Q: A histidine lies in the middle of the binding site on this target, a HotDog ACOT-type domain-containing protein.

The target sequence is: MGAISDETGKEQRKAMKKVEDSRTEQVYVIRSQHINPQGRLFGGYLMQWIDEMAGIVSRRHCGKMVTTASIDNLNFKAGAYQNDMVVLVGRMTYVGRTSMEVRVDTYVEDYRGNRRSINRAYLVMVAVDEEGIPVEVPGLLMETEAEHAEWAGGEKRYLLRKQRRAEGY

The starting minibinder, 82 residues long, is: GSDSDSDEELKKMSLEELIKELIEAQKNAINATSIQIRVGKRILNGENVEENKDILRAAIKQLEQLIDLIGDLIKEIKKKLQ

Backbone model:
């Protein structure tokens, strides 16, 4: 059961979509407009790209307008520099009734194609109608053990976020 | 949410559409069951018990959803086969 606070004791049945159906990969080549005077990628570009990736993934999952409700774990472990390739990989991890959690992994890719992880973010996206009212989203079909593990982690994060809101944090 | 909207969608589907959905749901249920079996065996063998319990909980929840869907599809197919 994915949604707790809005349930009247029954989980609504809904179409389920595969994690792979919305998984998205994007590659950026870092150019002079992306870097600060020290040659490092501005974090603002990376944050924008991460939010855009979560929007793409969640829209592909639900087919509706989405809005960002929260972003966790924007702690970039390493820099990226001009001519680096920055790779973002987005995938669904968990769904509630109207909410979707998207994991966005950020890598720097070298000339041999080896990827070094520099960030993993979890974003909560909410499906909305044209008036901004939350609407229901399809369920998530997990096909692998890893996807089921991601669901379990996402459920824990969902419950923790709900607890934090109830406590006013 | 409303359960009546989901049931009304199945009633509008053709027999052919219902059969296709049933086949897909059954394939997904077989996969979920296979994961449960593998993970369950690891737990019984004491292998990464807490991690595998988390996976098992998620897989069971999904299988329950698939079983409910399969049941609804079978009911509607039986009506259209009359």
């Amino acid at each position: 059961m994915g949604a707790i606070s809005d349930e009247t004791g029954k989980e609504q049945r809904k179409a389920m979509k595969k994690v792979e159906d919305s998984r998205t990969e994007q590659v950026y080549v870092i150019r002079s407009q992306h870097i600060n005077p020290q040659g490092r990628l501005f974090g603002g570009y990376l944050m924008q790209w991460i939010d855009e990736m979560a929007g793409i993934v969640s829209r592909r999952h639900c087919g509706k307008m989405v809005t960002t409700a929260s972003i966790d774990n924007l702690n970039f472990k390493a820099g990226a520099y001009q001519n680096d390739m920055v790779v973002l990989v987005g995938r669904m991890t968990y769904v509630g009734r109207t909410s979707m959690e998207v994991r966005v992994d950020t890598y720097v890719e070298d000339y041999r194609g080896n990827r070094r992880s520099i960030n993993r973010a979890y974003l909560v996206m909410v499906a909305v109608d044209e008036e901004g009212i939350p609407v229901e989203v399809p369920g998530l079909l997990m096909e692998t053990e890893a996807e089921h593990a991601e669901w379990a982690g996402g459920e824990k994060r969902y419950l923790l976020r709900k607890q934090r809101r109830a406590e006013g944090y | 949410g409303s359960d009546s909207d989901s049931d009304e969608e199945l009633k509008k589907m053709s027999l052919e559409e219902l059969i296709k959905e049933l086949i897909e749901a059954q394939k997904n249920a077989i996969n979920a069951t296979s994961i449960q079996i593998r993970v369950g065996k690891r737990i019984l063998n004491g292998e990464n018990v807490e991690e595998n319990k988390d996976i098992l909980r998620a897989a069971i929840k999904q299988l329950e959803q698939l079983i409910d869907l399969i049941g609804d599809l079978i009911k509607e197919i039986k009506k259209k086969l009359q």

How do they meet?

A: Binder helices 2 and 3 lie against the target helix carrying that histidine, His148, and the loop before it. Every structure and binding effect described here is computed, with none measured in a laboratory.

Q: What do the binder replacements p.Ser6Gln and p.Asn28Val together do to affinity?

A: They lower predicted affinity, so the starting design remains the current lead. Binder loop residue Ser6 hydrogen-bonds to the backbone of target Arg13, whereas glutamine only rests against that residue. Binder position 28 still touches target Leu141, but the pose shifts and binder Leu66 leaves target Met16. Neither replacement can be blamed alone.

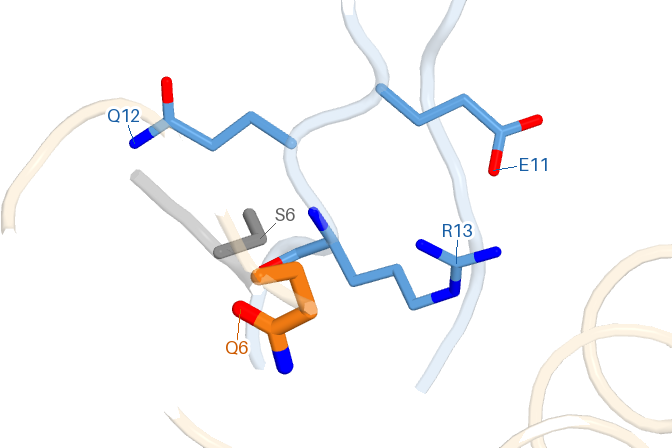
Binder p.Ser6Gln near target Glu11, Gln12 and Arg13, with the old side chain gray, the new one orange and target residues blue. The close-ups each come from a single predicted structure, whose polar contacts are dashed; only those that persist from model to model count as bonds in the text.

Q: Would p.Asp68Thr disrupt binding?

A: No, predicted binding looks undisturbed, and the current lead stays. Either side chain in helix 3 only grazes target Arg13, which suggests this charge contributes little.

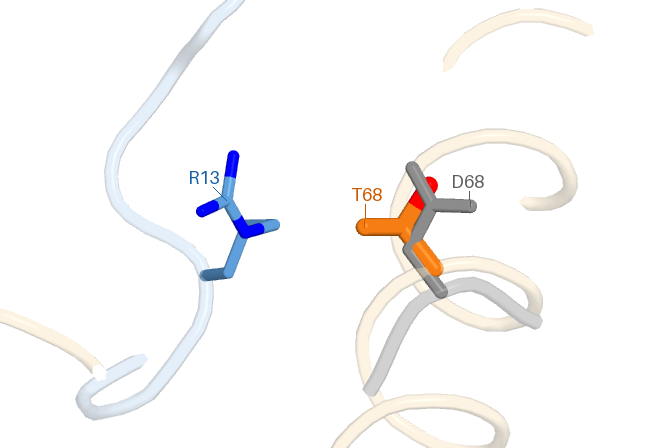
Binder p.Asp68Thr beside target Arg13.

Q: Does the variant with p.Gln62Leu and p.Asp72Tyr retain, exceed or fall short of the current lead's binding?

A: It falls far short in the prediction. In helix 3, binder Gln62 nestles against target Leu141, Met142 and His148 and hydrogen-bonds to the Met142 backbone, while binder Asp72 forms a salt bridge with target Arg13. Leucine cannot make that hydrogen bond and tyrosine lacks the charge. Either loss could matter, but the variant cannot be placed reliably, so its contacts are unknown.

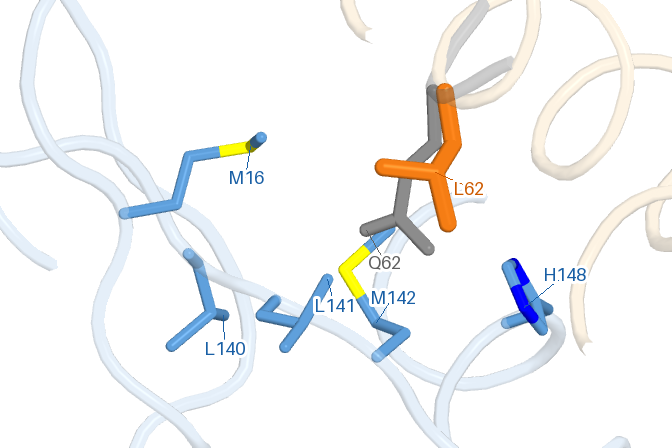
Binder p.Gln62Leu, overlaid on the earlier pose, among target Met16, Leu141, Met142 and His148.

Q: What do p.Asp3Glu and p.Gln62Ile do to affinity?

A: They lower predicted affinity sharply, again leaving no trustworthy pose. Binder Asp3 has no lasting target contact, so suspicion falls on losing the bond from binder Gln62 to the target backbone, although no variant changes Gln62 alone.

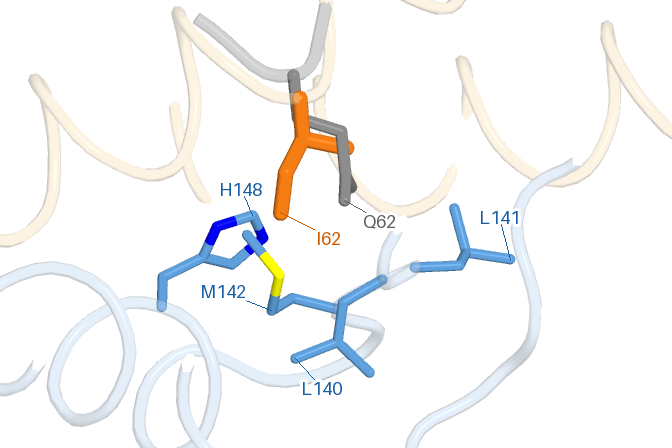
Binder p.Gln62Ile, overlaid on the earlier pose, near target Leu140, Leu141, Met142 and His148.

Q: Would p.Gln26Ile with p.Gln65Leu disrupt binding?

A: No, the pair enhances predicted binding, and this variant becomes the current lead. Binder position 26, in helix 2, has no persistent target contact before or after. In helix 3, Gln65 brushes target Glu11 and Met16, and leucine gives up even that. The pose shifts and binder Ser6 loses its hydrogen bond, so the contacts do not explain the gain.

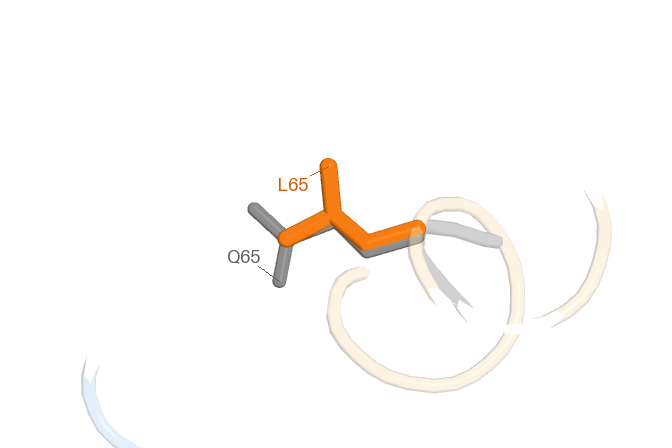
Binder p.Gln65Leu, with the old binder overlaid on the new pose and no target residue close enough to draw.

Q: How does the reversal p.Ile26Gln compare with the current lead?

A: It falls short in predicted binding, so Ile26 stays. Neither residue engages the target, and the drop comes despite binder Asp72 gaining a salt bridge to target Arg13. Isoleucine therefore seems to help indirectly, perhaps by stabilizing the binder's own fold.

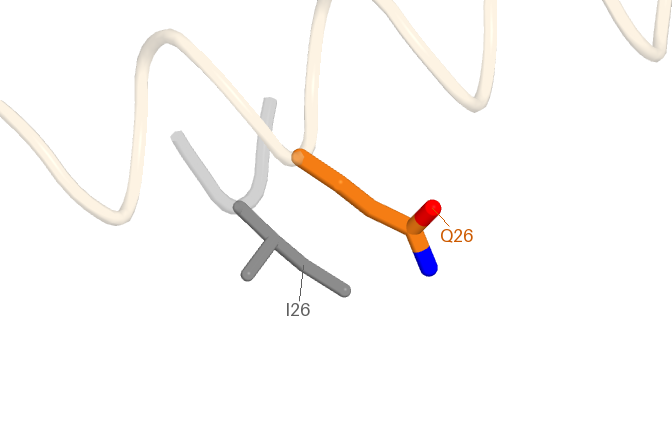
Binder p.Ile26Gln, with no target residue near enough to show.

Q: What do p.Asp5Glu and p.Arg38Met do to affinity?

A: They lower modelled affinity greatly. Binder position 5 finds no regular partner either way. Binder Arg38, in helix 2, forms a salt bridge with target Glu145, which neutral methionine merely skims in a shifted pose. The lost charge is the likelier cause, though the two replacements are not separated.

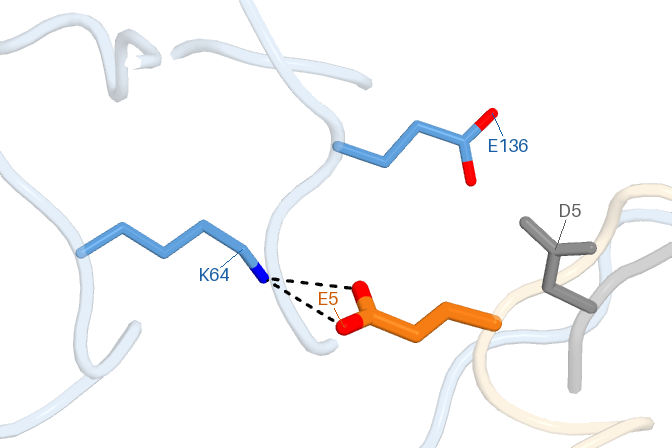
Binder p.Asp5Glu near target Lys64 and Glu136, with the old binder overlaid on the new pose.

Q: Would p.Arg42Gln disrupt binding?

A: Yes, predicted binding is severely disrupted. Binder Arg42, a helical turn beyond Arg38, also pairs with target Glu145. The shorter, uncharged glutamine holds no target contact, which points to this salt bridge as an important anchor.

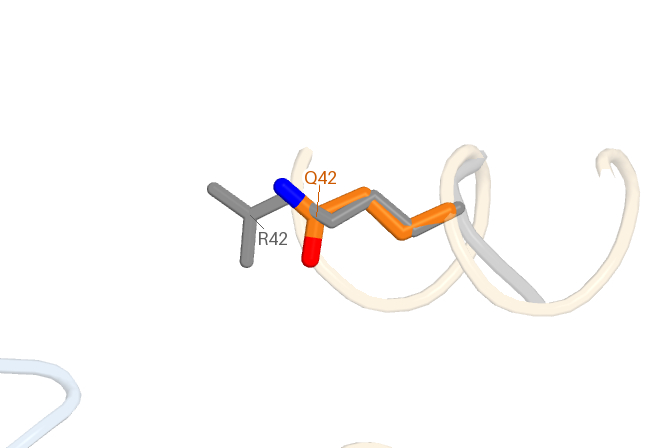
Binder p.Arg42Gln, with the old binder overlaid on the new pose and no target residue within drawing range.

Q: Does the p.Asp54Leu variant retain, exceed or fall short of the current lead's binding?

A: It is predicted to fall short. Binder Asp54, in helix 3, lies against target Ala152 and forms a salt bridge with target Lys156. Leucine keeps only a faint touch on Ala152, and its hydrocarbon apparently cannot make up for the lost charge pair.

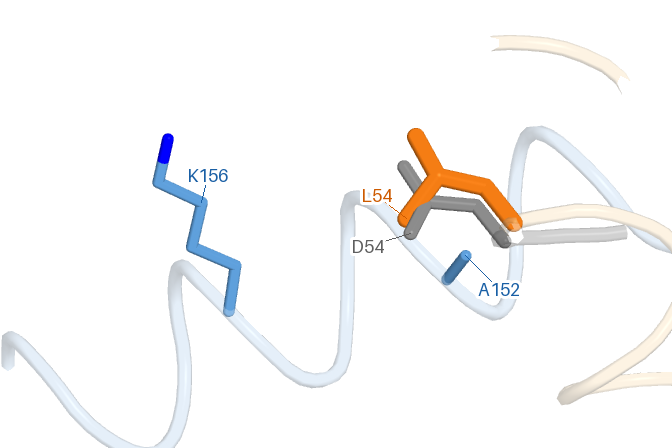
Binder p.Asp54Leu beside target Ala152 and Lys156.

Q: What does p.Asp54Trp do to affinity?

A: It lowers predicted affinity steeply. Tryptophan leans on target Lys156, but the salt bridge and the contact with target Ala152 disappear, and the binder moves. Bulk probably adds to the cost of removing the charge.

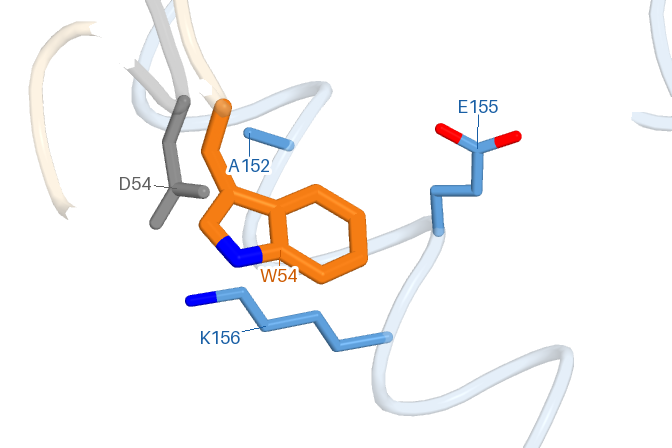
Binder p.Asp54Trp near target Ala152, Glu155 and Lys156.

Q: Would p.Arg38Asn disrupt binding?

A: Yes, binding is expected to weaken. Short, neutral asparagine hardly reaches target Glu145, so the salt bridge goes. Binder Ser6 gains contact with target Arg13, and binder Ile35 and Gln62 with target His148, but these seem not to compensate for the missing charge.

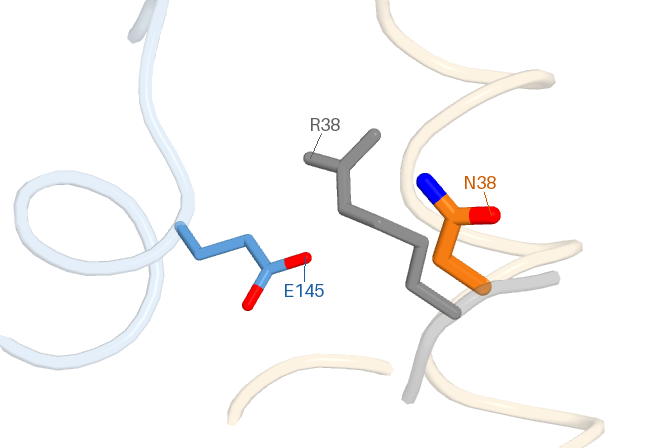
Binder p.Arg38Asn beside target Glu145.

Q: Does the p.Val39His variant match, beat or trail the current lead?

A: It trails far behind in predicted binding. Binder Val39, in helix 2, only brushes target Glu145, while histidine presses against it and adds a hydrogen bond. Meanwhile binder Ile35 trades contact with Glu145 for target His148. The ring may crowd an already well-served glutamate, so an extra hydrogen bond need not mean a better design.

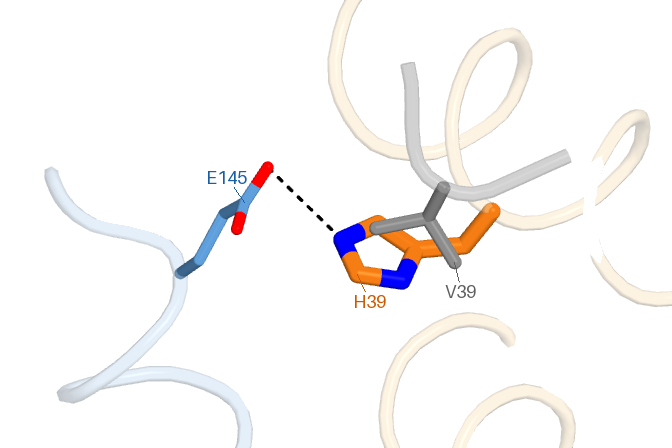
Binder p.Val39His beside target Glu145.

Q: What does p.Ile55Gln do to affinity?

A: It lowers computed affinity drastically. Binder Ile55, in helix 3, covers target Ala149, a small nonpolar surface that probably suits a polar amide poorly. No dependable pose emerges to show what the glutamine does.

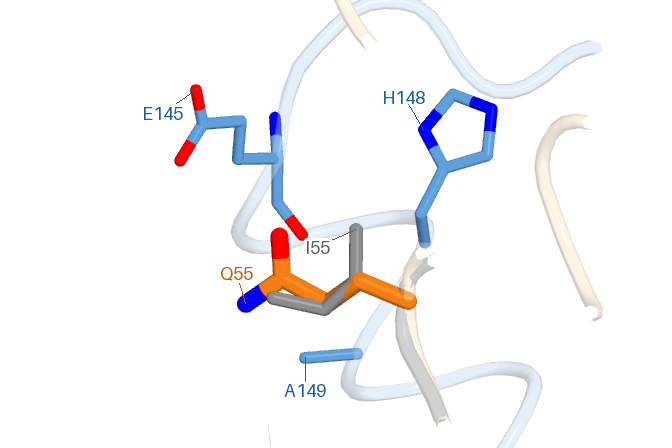
Binder p.Ile55Gln, overlaid on the earlier pose, near target Glu145, His148 and Ala149.

Q: Would p.Arg42Lys with p.Asp54Asn disrupt binding?

A: Yes, predicted binding weakens. Lysine preserves the salt bridge to target Glu145, and binder Val39 gains contact there. Asparagine loses the bridge to target Lys156 and only skims it and Ala152. That fits a need for negative charge at binder position 54, though the lysine may share the blame.

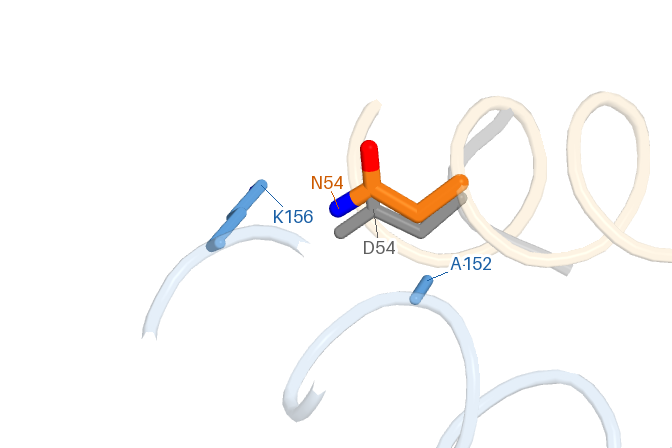
Binder p.Asp54Asn near target Ala152 and Lys156, with the old binder overlaid on the new pose.

Q: Does the p.Ala59Leu variant retain, exceed or fall short of the current lead's binding?

A: It falls short, as modelled. Binder Ala59, in helix 3, lightly touches target His148. Leucine makes fuller contact, as does binder Gln62, but the pose shifts. Possibly the larger side chain fits only by displacing the helix.

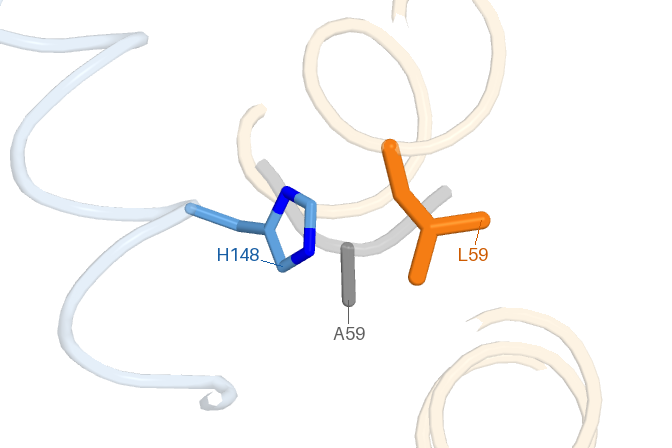
Binder p.Ala59Leu beside target His148.

Q: What does p.Asp5Tyr do to affinity?

A: It raises predicted affinity, making this variant the current lead. Where aspartate has no stable partner, binder Tyr5 lies against target Lys14 and Ala15 and hydrogen-bonds to the Ala15 backbone. As the pose adjusts, binder Gly1 forms a backbone hydrogen bond with target Gly96, and binder Ser2 bonds to target Arg13 and the Val137 backbone. The aromatic ring plausibly gives this loose loop a foothold.

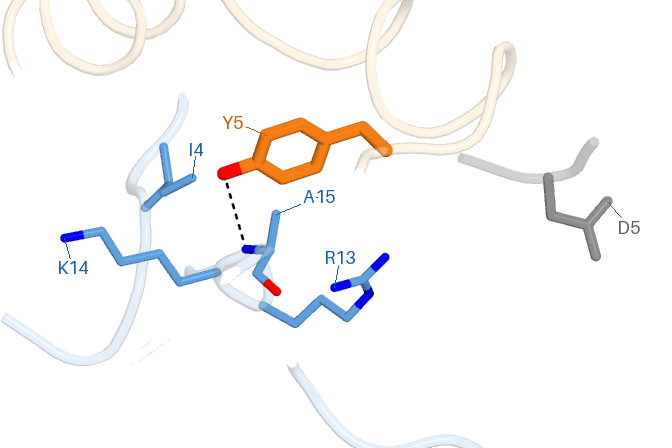
Binder p.Asp5Tyr near target Ile4, Arg13, Lys14 and Ala15, with the old binder overlaid on the new pose.

Q: Would p.Ala58Ser disrupt binding?

A: No, it enhances predicted binding and joins the current lead. In helix 3, serine keeps alanine's contacts with target His148 and Trp151 and adds a hydrogen bond to His148. The pose shifts, so binder Asp7 pairs with target Arg13, and binder Ile35 and Val39 meet target His148 and Glu145 respectively, while the bonds from binder Gly1 and Ser2 vanish. A hydroxyl seems small enough to engage the histidine without crowding it.

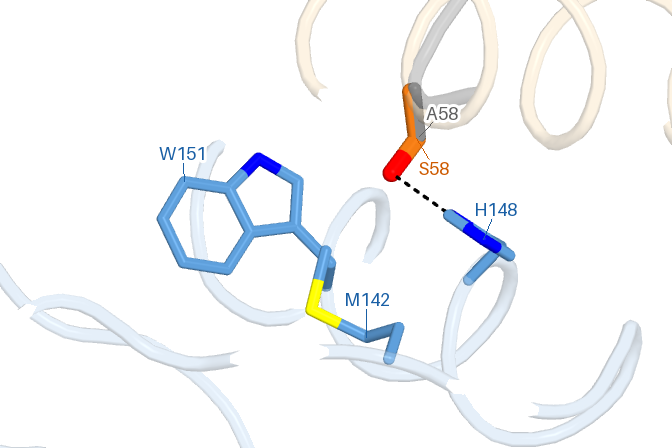
Binder p.Ala58Ser near target Met142, His148 and Trp151, with the old binder overlaid on the new pose.

Q: Does the p.Arg38Lys variant retain, exceed or fall short of the current lead's binding?

A: It retains predicted binding, but is not carried forward. Lysine only grazes target Glu145, and in the shifted pose binder Asp7 and Ala59 lose their contacts with target Arg13 and His148. Since the variants with neutral residues here fare worse, nearby positive charge may matter more than the exact salt bridge.

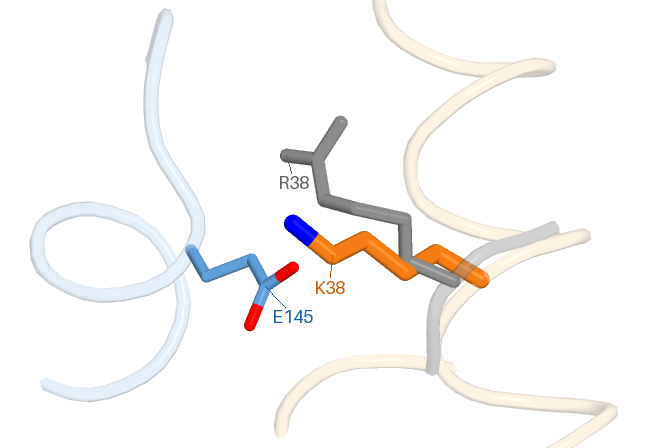
Binder p.Arg38Lys beside target Glu145.

Q: Which design is best overall?

A: The one carrying p.Asp5Tyr, p.Gln26Ile, p.Ala58Ser and p.Gln65Leu, whose predicted binding is far better than the starting design's, with a confidently modelled interface.

Its sequence is: GSDSYSDEELKKMSLEELIKELIEAIKNAINATSIQIRVGKRILNGENVEENKDILRSAIKQLELLIDLIGDLIKEIKKKLQ

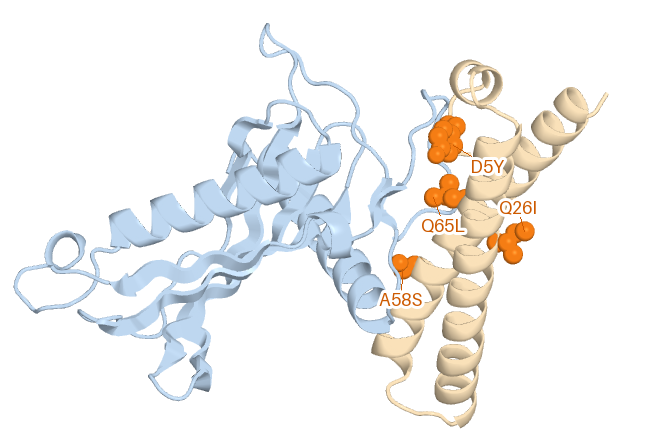
The whole final complex, with the target pale blue, the binder pale orange and side chains that differ from the start as orange spheres.

Q: What does this target want from a binder?

A: The predictions favor complementary charges along the target helix: binder Arg42 and a positive residue at 38 facing target Glu145, and binder Asp54 facing target Lys156. Between them, they favor nonpolar binder Ile55 over target Ala149 and a small hydrogen-bonding serine at 58 beside target His148. Binder Gln62 appears worth keeping for its bond to the target Met142 backbone, though that evidence comes from paired replacements. Farther out, they favor binder Tyr5 against target Ala15, and binder Ile26, which helps without a direct contact.

They disfavor neutralizing binder positions 38, 42 or 54, putting a polar amide at 55, and adding bulk at 39, 54 or 59, even when the larger side chain makes new contacts.